Substitutions in a minibinder designed against tRNA pseudouridine synthase C

The target was tRNA pseudouridine synthase C from Pseudomonadota.

Target sequence: MELDFIYEDEHLVAINKPSGLLVHRSEIDRHETAFALQLVRNQLGQRVYPVHRLDKPTSGVLVFARQPETASLVVEQWRQRDVEKHYLAIVRGYMPEFTHLDYAMSPPVDKYAKHERIKPPQEAITDFTSLAQVEIPVAIDKYPQSRYSLIDCRPHTGRKHQIRRHLKHLSHPIIGDARYGKGRHSRYFRDYMDAPRLLLHAWSLEMNHPYTGELLTLIARPDRIMRQLFDRFEWNLALPESLQSELQHPPHPSMDAFLLPPELRNPEKP

Starting binder sequence: SKKEIVLEKLEAIKEEVKELLEIDSDDKKAYAAYAEKLLDIAEKIAKDSGLEDDEEVKELVDDIEILYYEAFFEAHGIEEDN

The predicted pose of the binder on its target:
């Protein structure tokens, strides 16, 4: 597998991490055959030092330092909230135009651990901006139609699964989220929308270069799975301007692609 | 055999890195830096022995690398966030 390098200089590297790739191998994940750290190291011919992490199913901007002292400088920006991060999410239902959510959370409990100390909730703040909405005439749940939103998510803090849990708390879970999502909607997207992934993508990260002080704006384009959904839902003009490209000339999706017979919406019934 | 000696050395390094992870100290960056030196030694042992492509040797070096990055993440307060 070759990674998409979106930025490289003497001190820093950034990639567009594909969905389903772990950043780092742990004891629980030792069966995984590929990790972003190993792939970047192999492609650059040197050890690299991640300054933040993304969930395995999340795609998008991932930054590495090329020296450990550089990593220390960059991580301090995260501690001081001097980094601006933006994610695109496709969620169940319609959200308000703007939502500021200040809702503290504890680290998620590992269901396979015999015991874990319950930690007190830590500050967690995420802003959500609704960019686009769609209603499809398919009764996936108890309603005669199904509604979805394209959301720009701006986390001000970095708690584990923060965006995923905040959206669950708001009753707008991300499509394809195996842990916090709605299985019926996720299965519909997997089976009928060609979208078998968590629909969360870290599309933008802004930071200061640790040595020059210049503002670095790192942009990661959505993958084929997300782009074809933007085509189907006619959301391309609603994307952030940085992601609107003259090279995107998708075929217009047929509305028939959304109008599958009700008997086909359950993957257990052909 | 030579392979058994290499595996024994790598196991000892792995255990030493594990012990560094258990130290509750304010100097975690220094312990992570020491763990990196131990990883460098493990990689050199594998390369110098001519066994760096051996599956068992590779697995042990990979295990040491995993432990090193756990020490690095802890030393820098890097948590999984999305």
């Amino acid at each position: 597998m070759e990674l998409d390098f979106i930025y490289e200089d003497e001190h820093l590297v950034a990639i567009n991490k594909p969905s389903g790739l772990l950043v780092h191998r742990s004891e629980i994940d030792r069966h995984e055959t590929a990790f972003a750290l190993q792939l970047v190291r192999n492609q650059l011919g040197q050890r690299v030092y991640p300054v933040h992490r993304l969930d395995k199913p999340t795609s998008g901007v991932l930054v590495f330092a090329r020296q450990p002292e550089t990593a220390s400088l960059v991580v301090e920006q995260w501690r001081q909230r001097d980094v601006e991060k933006h994610y695109l999410a496709i969620v169940r239902g319609y959200m308000p135009e703007f939502t500021h959510l200040d809702y503290a959370m504890s680290p998620p409990v590992d269901k396979y651990a015999k015991h874990e100390r319950i930690k007190p909730p830590q500050e967690a703040i995420t802003d959500f901006t609704s960019l686009a909405q769609v209603e499809i005439p398919v009764a996936i749940d108890k309603y005669p139609q199904s509604r979805y939103s394209l959301i720009d998510c701006r986390p001000h803090t970095g708690r584990k699964h923060q965006i995923r849990r905040h959206l669950k708390h708001l009753s707008h879970p991300i499509i394809g989220d195996a842990r916090y999502g709605k299985g019926r909607h996720s299965r519909y997207f997997r089976d009928y929308m060609d979208a078998p992934r968590l629909l969360l993508h870290a599309w933008s990260l802004e930071m200061n270069h640790p040595y020059t002080g210049e503002l670095l704006t790192l942009i990661a384009r959505p993958d084929r799975i997300m782009r074809q959904l933007f085509d189907r839902f006619e959301w391309n003009l609603a994307l952030p301007e940085s992601l609107q490209s003259e090279l995107q000339h998708p075929p217009h999706p047929s509305m028939d692609a959304f109008l599958l017979p009700p008997e086909l919406r359950n993957p257990e019934k052909p | 055999s030579k392979k058994e000696i290499v595996l024994e050395k790598l196991e000892a390094i792995k255990e030493e890195v594990k012990e560094l992870l258990e130290i509750d100290s304010d100097d975690k960056k220094a312990y992570a830096a020491y763990a990196e030196k131990l990883l460098d030694i493990a990689e050199k042992i594998a390369k110098d022995s001519g066994l760096e492509d051996d599956e068992e040797v590779k697995e042990l070096v990979d295990d040491i690398e995993i432990l090193y990055y756990e020490a690095f993440f802890e030393a820098h307060g890097i948590e999984e966030d999305n």

All structures and effects described here were predicted by a model rather than measured, and real binding may differ.

The first trial, D81E, lengthened an acidic residue in the binder's C-terminal tail. Asp81 formed a salt bridge with target Lys85 and lay against target Gly158. The result was a predicted gain in binding, and this design became the template for further substitutions. Glu81 kept the same partners, so the contacts did not explain the gain, although its extra methylene may have eased the reach to the lysine.

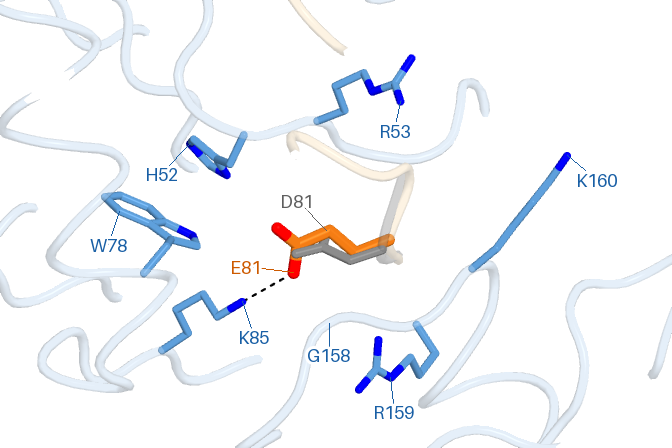
D81E, with the old side chain in gray, the new one in orange, and target residues including Lys85 and Gly158 in blue. The close-ups each come from a single predicted structure, whose polar contacts are dashed; the text goes by what most predictions agree on, which may be fewer bonds.

Trial 2 made Y69D in helix 3, where Tyr69 touched target Leu37 and Arg47 and hydrogen-bonded to the backbone of target Val48. The substitution was predicted to diminish binding. Asp69 met the target's His24 and Leu37 and paired with its Arg41, but the salt bridge apparently could not make up for the missing aromatic ring.

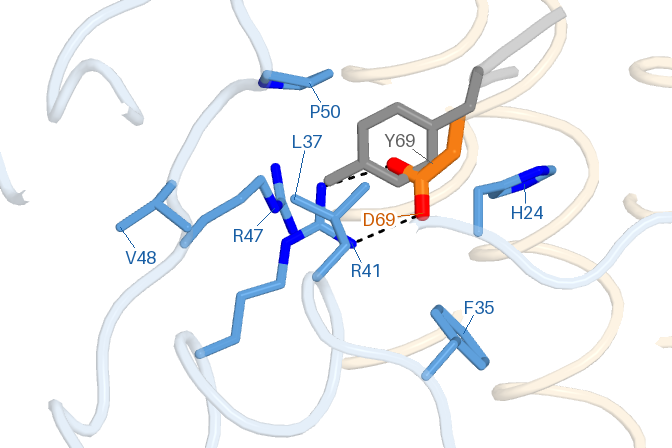
Y69D among target His24, Leu37, Arg41, Arg47 and Val48.

In trial 3, E81Y replaced the tail glutamate that contacted target Lys85 and Gly158. A large predicted loss followed. Tyr81 rested against target Arg53 and Lys160 and hydrogen-bonded to Arg53, but the Lys85 salt bridge vanished, and binder Glu80 lost its backbone hydrogen bond to Lys160. An acid at position 81 probably helped hold the tail in place.

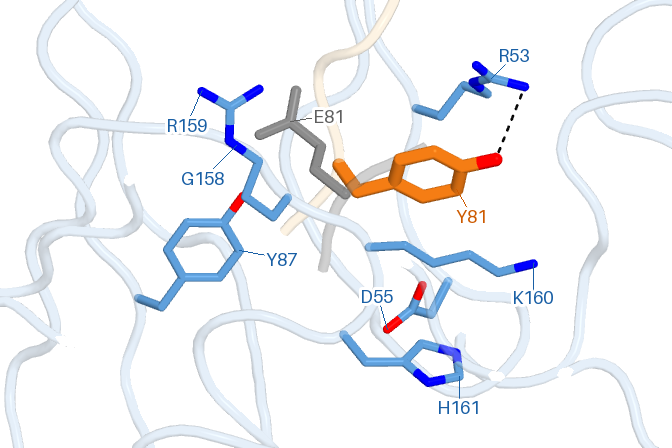
E81Y with target Arg53, Gly158 and Lys160.

Trial 4 introduced L39P in helix 2, at a leucine that leaned on target Arg47. Binding was predicted to diminish sharply. Pro39 still touched the arginine, but binder Glu36 lost its salt bridge to it. Proline lacks a backbone amide hydrogen, so it may have distorted the helix and displaced its neighbors.

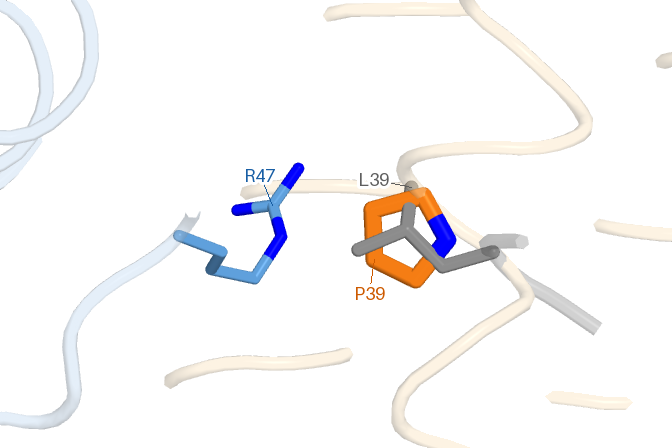
L39P beside target Arg47.

Trial 5, F73Y, added a hydroxyl to a helix 3 ring that sat against target His24, Pro50 and Arg53. This brought a predicted loss. Tyr73 kept His24 and Pro50 but gave up Arg53, and the binder's tail lost backbone hydrogen bonds to target Arg53 and Lys160. The longer, polar-tipped ring may have disturbed the seating of the tail.

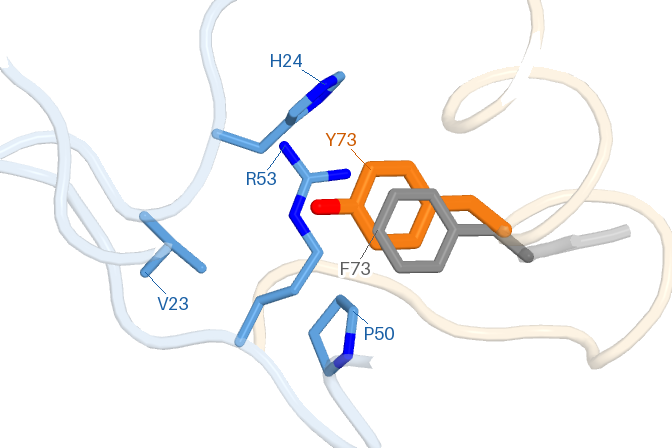
F73Y with target His24, Pro50 and Arg53.

In trial 6, I5A shortened a helix 1 residue that had no lasting contact with the target. Predicted binding was essentially unchanged, and the template kept Ile5. Ala5 likewise stayed clear of the target. Salt bridges from binder Glu59 and Asp63 to target Arg30 disappeared, which suggested that they contributed little.

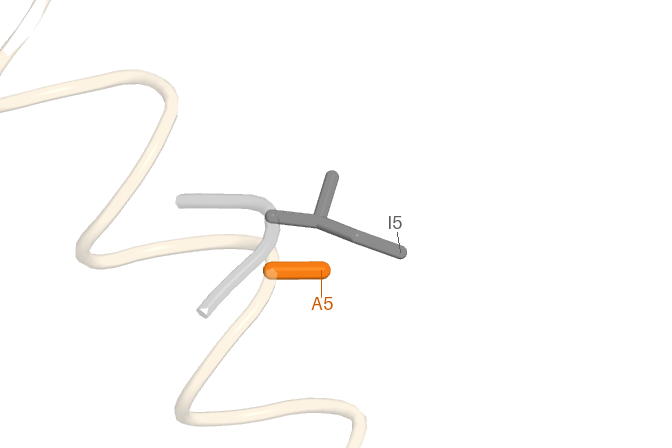
I5A, with no target residue near enough to be drawn.

Trial 7 tested Y69M, replacing the tyrosine that contacted target Leu37, Arg47 and Val48. The predicted loss was large. Met69 retained only Leu37. Hydrophobic character alone therefore seemed insufficient here, perhaps because a thin, flexible chain could not cover the surface that a flat ring did.

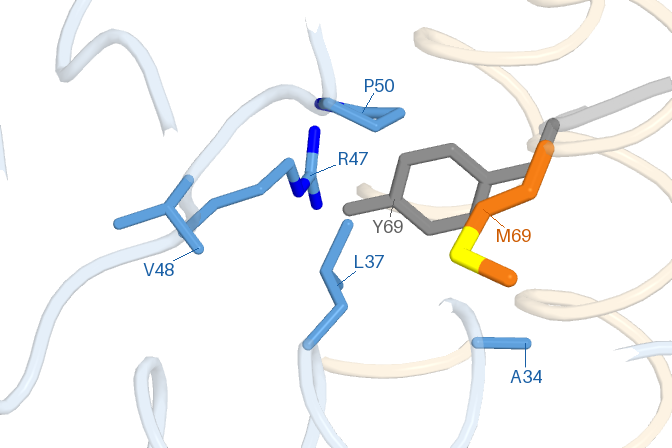
Y69M with target Leu37, Arg47 and Val48.

With F73H, trial 8 put an imidazole in place of the phenyl ring lying against target His24, Pro50 and Arg53. It was predicted to diminish binding greatly. His73 kept these neighbors and even added a hydrogen bond to His24, while binder Ile78 lost its backbone hydrogen bond to Arg53. Removing a polar ring from water may have cost more than the new bond returned.

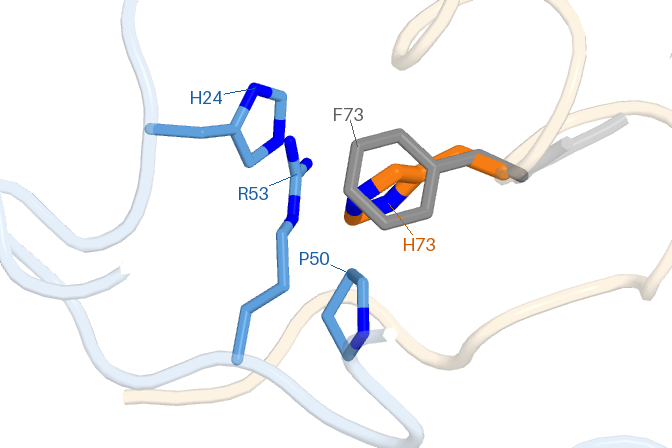
F73H with target His24, Pro50 and Arg53.

Trial 9 made E36D in helix 2. Glu36 lay along target Arg47 and Tyr49, forming a salt bridge with the former and a hydrogen bond with the latter. The outcome was a large predicted loss. Asp36 preserved the salt bridge but neither the packing nor the hydrogen bond, implying that this position needed length as well as charge.

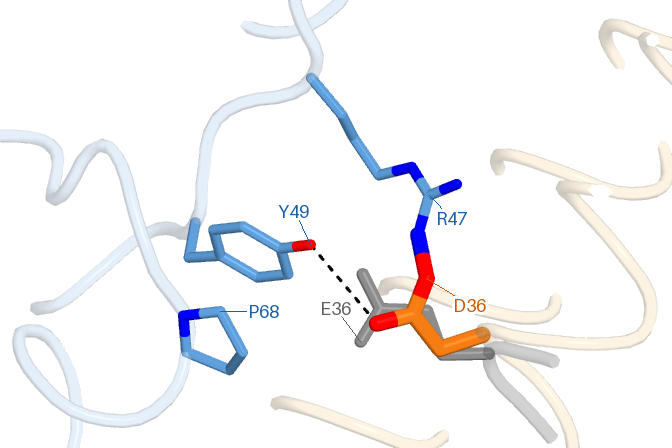
E36D with target Arg47, Tyr49 and Pro68.

In trial 10, F73M exchanged the ring touching target His24, Pro50 and Arg53 for a flexible thioether chain. The substitution was predicted to boost binding and joined D81E in the template. Met73 kept Pro50 and Arg53 and touched target Thr33 instead of His24. Along helix 3, binder Glu65 and Glu70 gained hydrogen bonds to target Gln38 and His31, respectively, and binder Ile66 met target Ala34, although salt bridges to target Arg25 and Arg30 were lost. A pliable, nonpolar side chain may have let the helix settle in a way that phenylalanine, tyrosine and histidine did not.

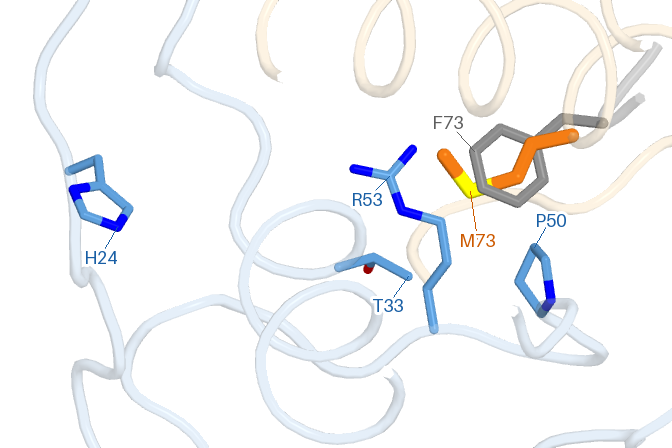
F73M with target His24, Thr33, Pro50 and Arg53.

Trial 11 placed E80H in the tail. Glu80 touched target Arg53 and formed a salt bridge with target Lys160, but also sat near the like charge of target Asp55. There was a predicted loss. His80 hydrogen-bonded to Arg53 and still touched Lys160, without the salt bridge. That attraction was probably worth more than any relief from repulsion.

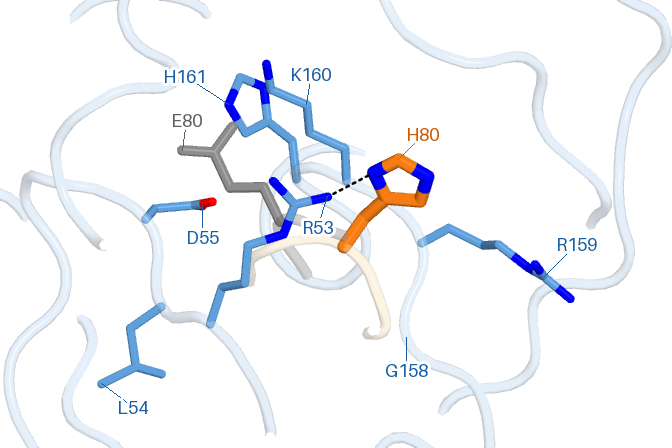
E80H with target Arg53, Asp55 and Lys160.

Trial 12, D62L, changed a helix 3 aspartate that paired with target Arg41 and hydrogen-bonded through its backbone to target Gln38. Binding was predicted to diminish. Leu62 only grazed Gln38, and binder Glu65 also lost its salt bridge to Arg41. Although binder Glu43 picked up that arginine, this polar patch seemed to offer leucine little in exchange for the carboxylate.

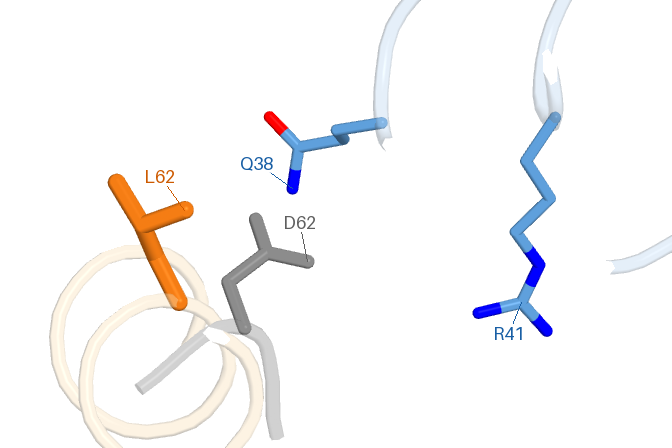
D62L beside target Gln38 and Arg41.

In trial 13, Y69F removed the hydroxyl from Tyr69, which in this template touched target Leu37 and Pro50 and hydrogen-bonded to the backbone of target Val48. Predicted binding held about level, and tyrosine was retained. Phe69 nestled against the target's Leu37 and its stretch from Arg47 to Pro50. Taken with the aspartate and methionine results, this suggested that the ring mattered more than its hydrogen bond.

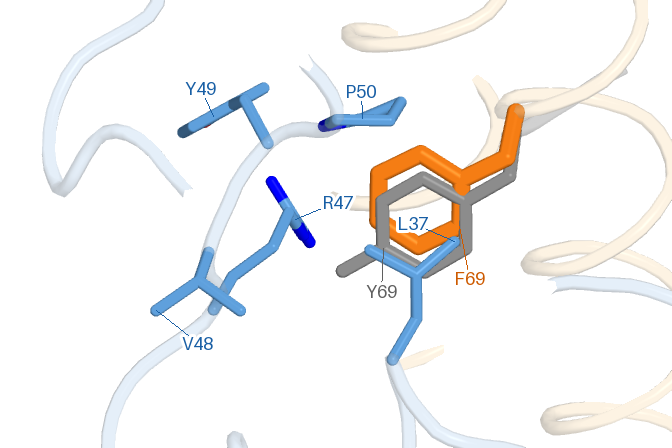
Y69F with target Leu37, Arg47, Val48, Tyr49 and Pro50.

Trial 14 reversed a charge in helix 1 with E8K, at a glutamate that made no persistent target contact. Neither a clear gain nor a clear loss was predicted, so the template stood. Lys8 found no target partner either, the likely reason that its charge mattered little.

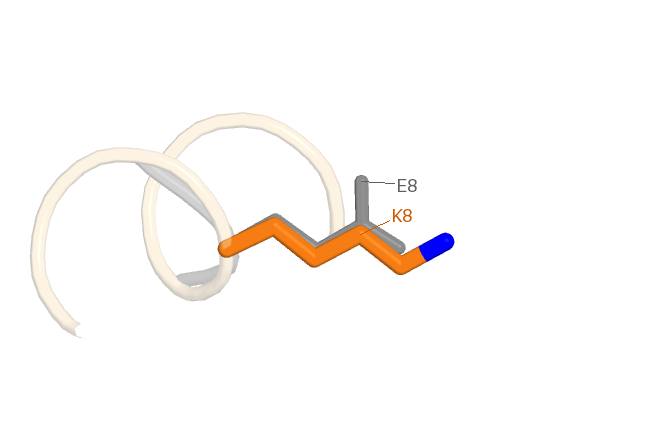
E8K, with no target residue close enough to show.

Trial 15 made I78Y in the tail, where Ile78 fitted against the target's Pro50, Val51, His52, Arg53 and Val75. This gave a large predicted loss. Tyr78 no longer touched Val75, and binder Met73 parted from target Thr33 and Arg53. The ring was probably too bulky for a site that accommodated compact, branched isoleucine.

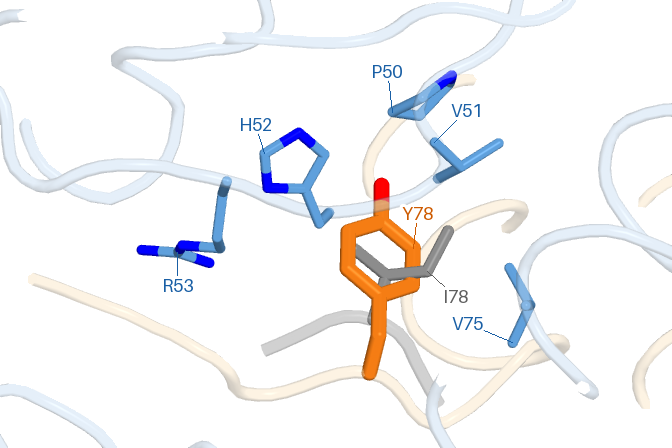
I78Y with target Pro50, Val51, His52, Arg53 and Val75.

In trial 16, L39G removed the helix 2 side chain that rested on target Arg47. The substitution was predicted to diminish binding. Gly39 made no lasting target contact, and binder Tyr68 left target Tyr49. Since glycine and proline both tend to destabilize helices, leucine may have served by supporting helix 2 as well as by packing against the arginine.

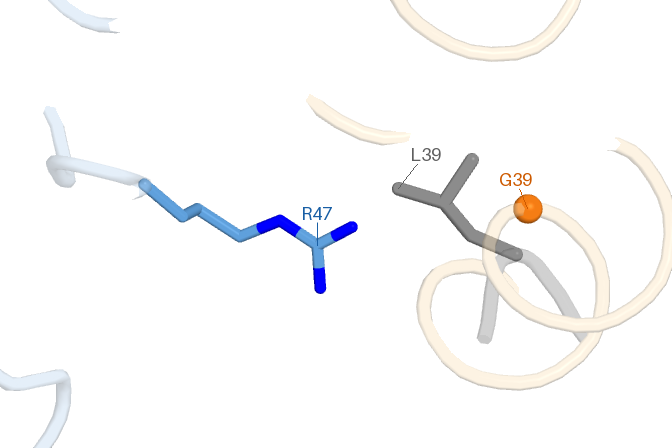
L39G beside target Arg47.

The best design overall carried D81E/F73M, which together gave a large predicted gain in binding over the starting design.

Final binder sequence: SKKEIVLEKLEAIKEEVKELLEIDSDDKKAYAAYAEKLLDIAEKIAKDSGLEDDEEVKELVDDIEILYYEAFMEAHGIEEEN

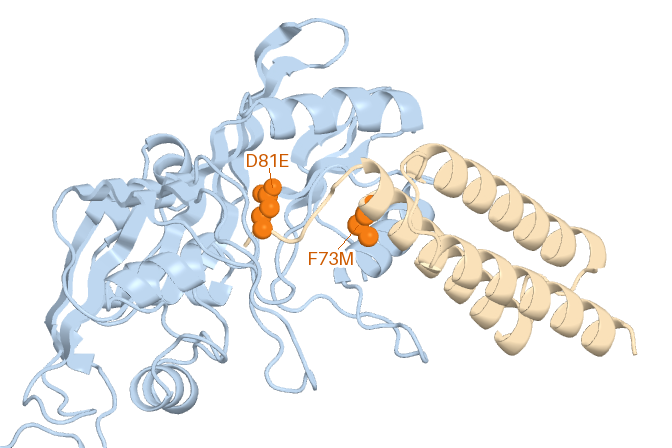
The whole final complex, with the target in pale blue, the binder in pale orange, and the D81E/F73M side chains as orange spheres.

Overall, the predictions favored a nonpolar center around target Pro50, with side chains matched to each site: an aromatic ring at binder position 69, flexible methionine at 73 and compact isoleucine at 78. Around this center they favored acids facing the target's basic residues. Binder Glu36 had the length to engage target Arg47 and Tyr49, with binder Leu39 alongside, while binder Asp62, Glu80 and Glu81 paired with target Arg41, Lys160 and Lys85, respectively. Binder Phe72 also packed into the center, and binder Asn82 hydrogen-bonded to the target at the tip of the tail, but neither was varied.

The changes to avoid, according to the predictions, were removing the charge at binder positions 62, 80 or 81, shortening the glutamate at 36, giving up the ring at 69, placing a polar ring at 73 or a bulky one at 78, and putting proline or glycine at 39.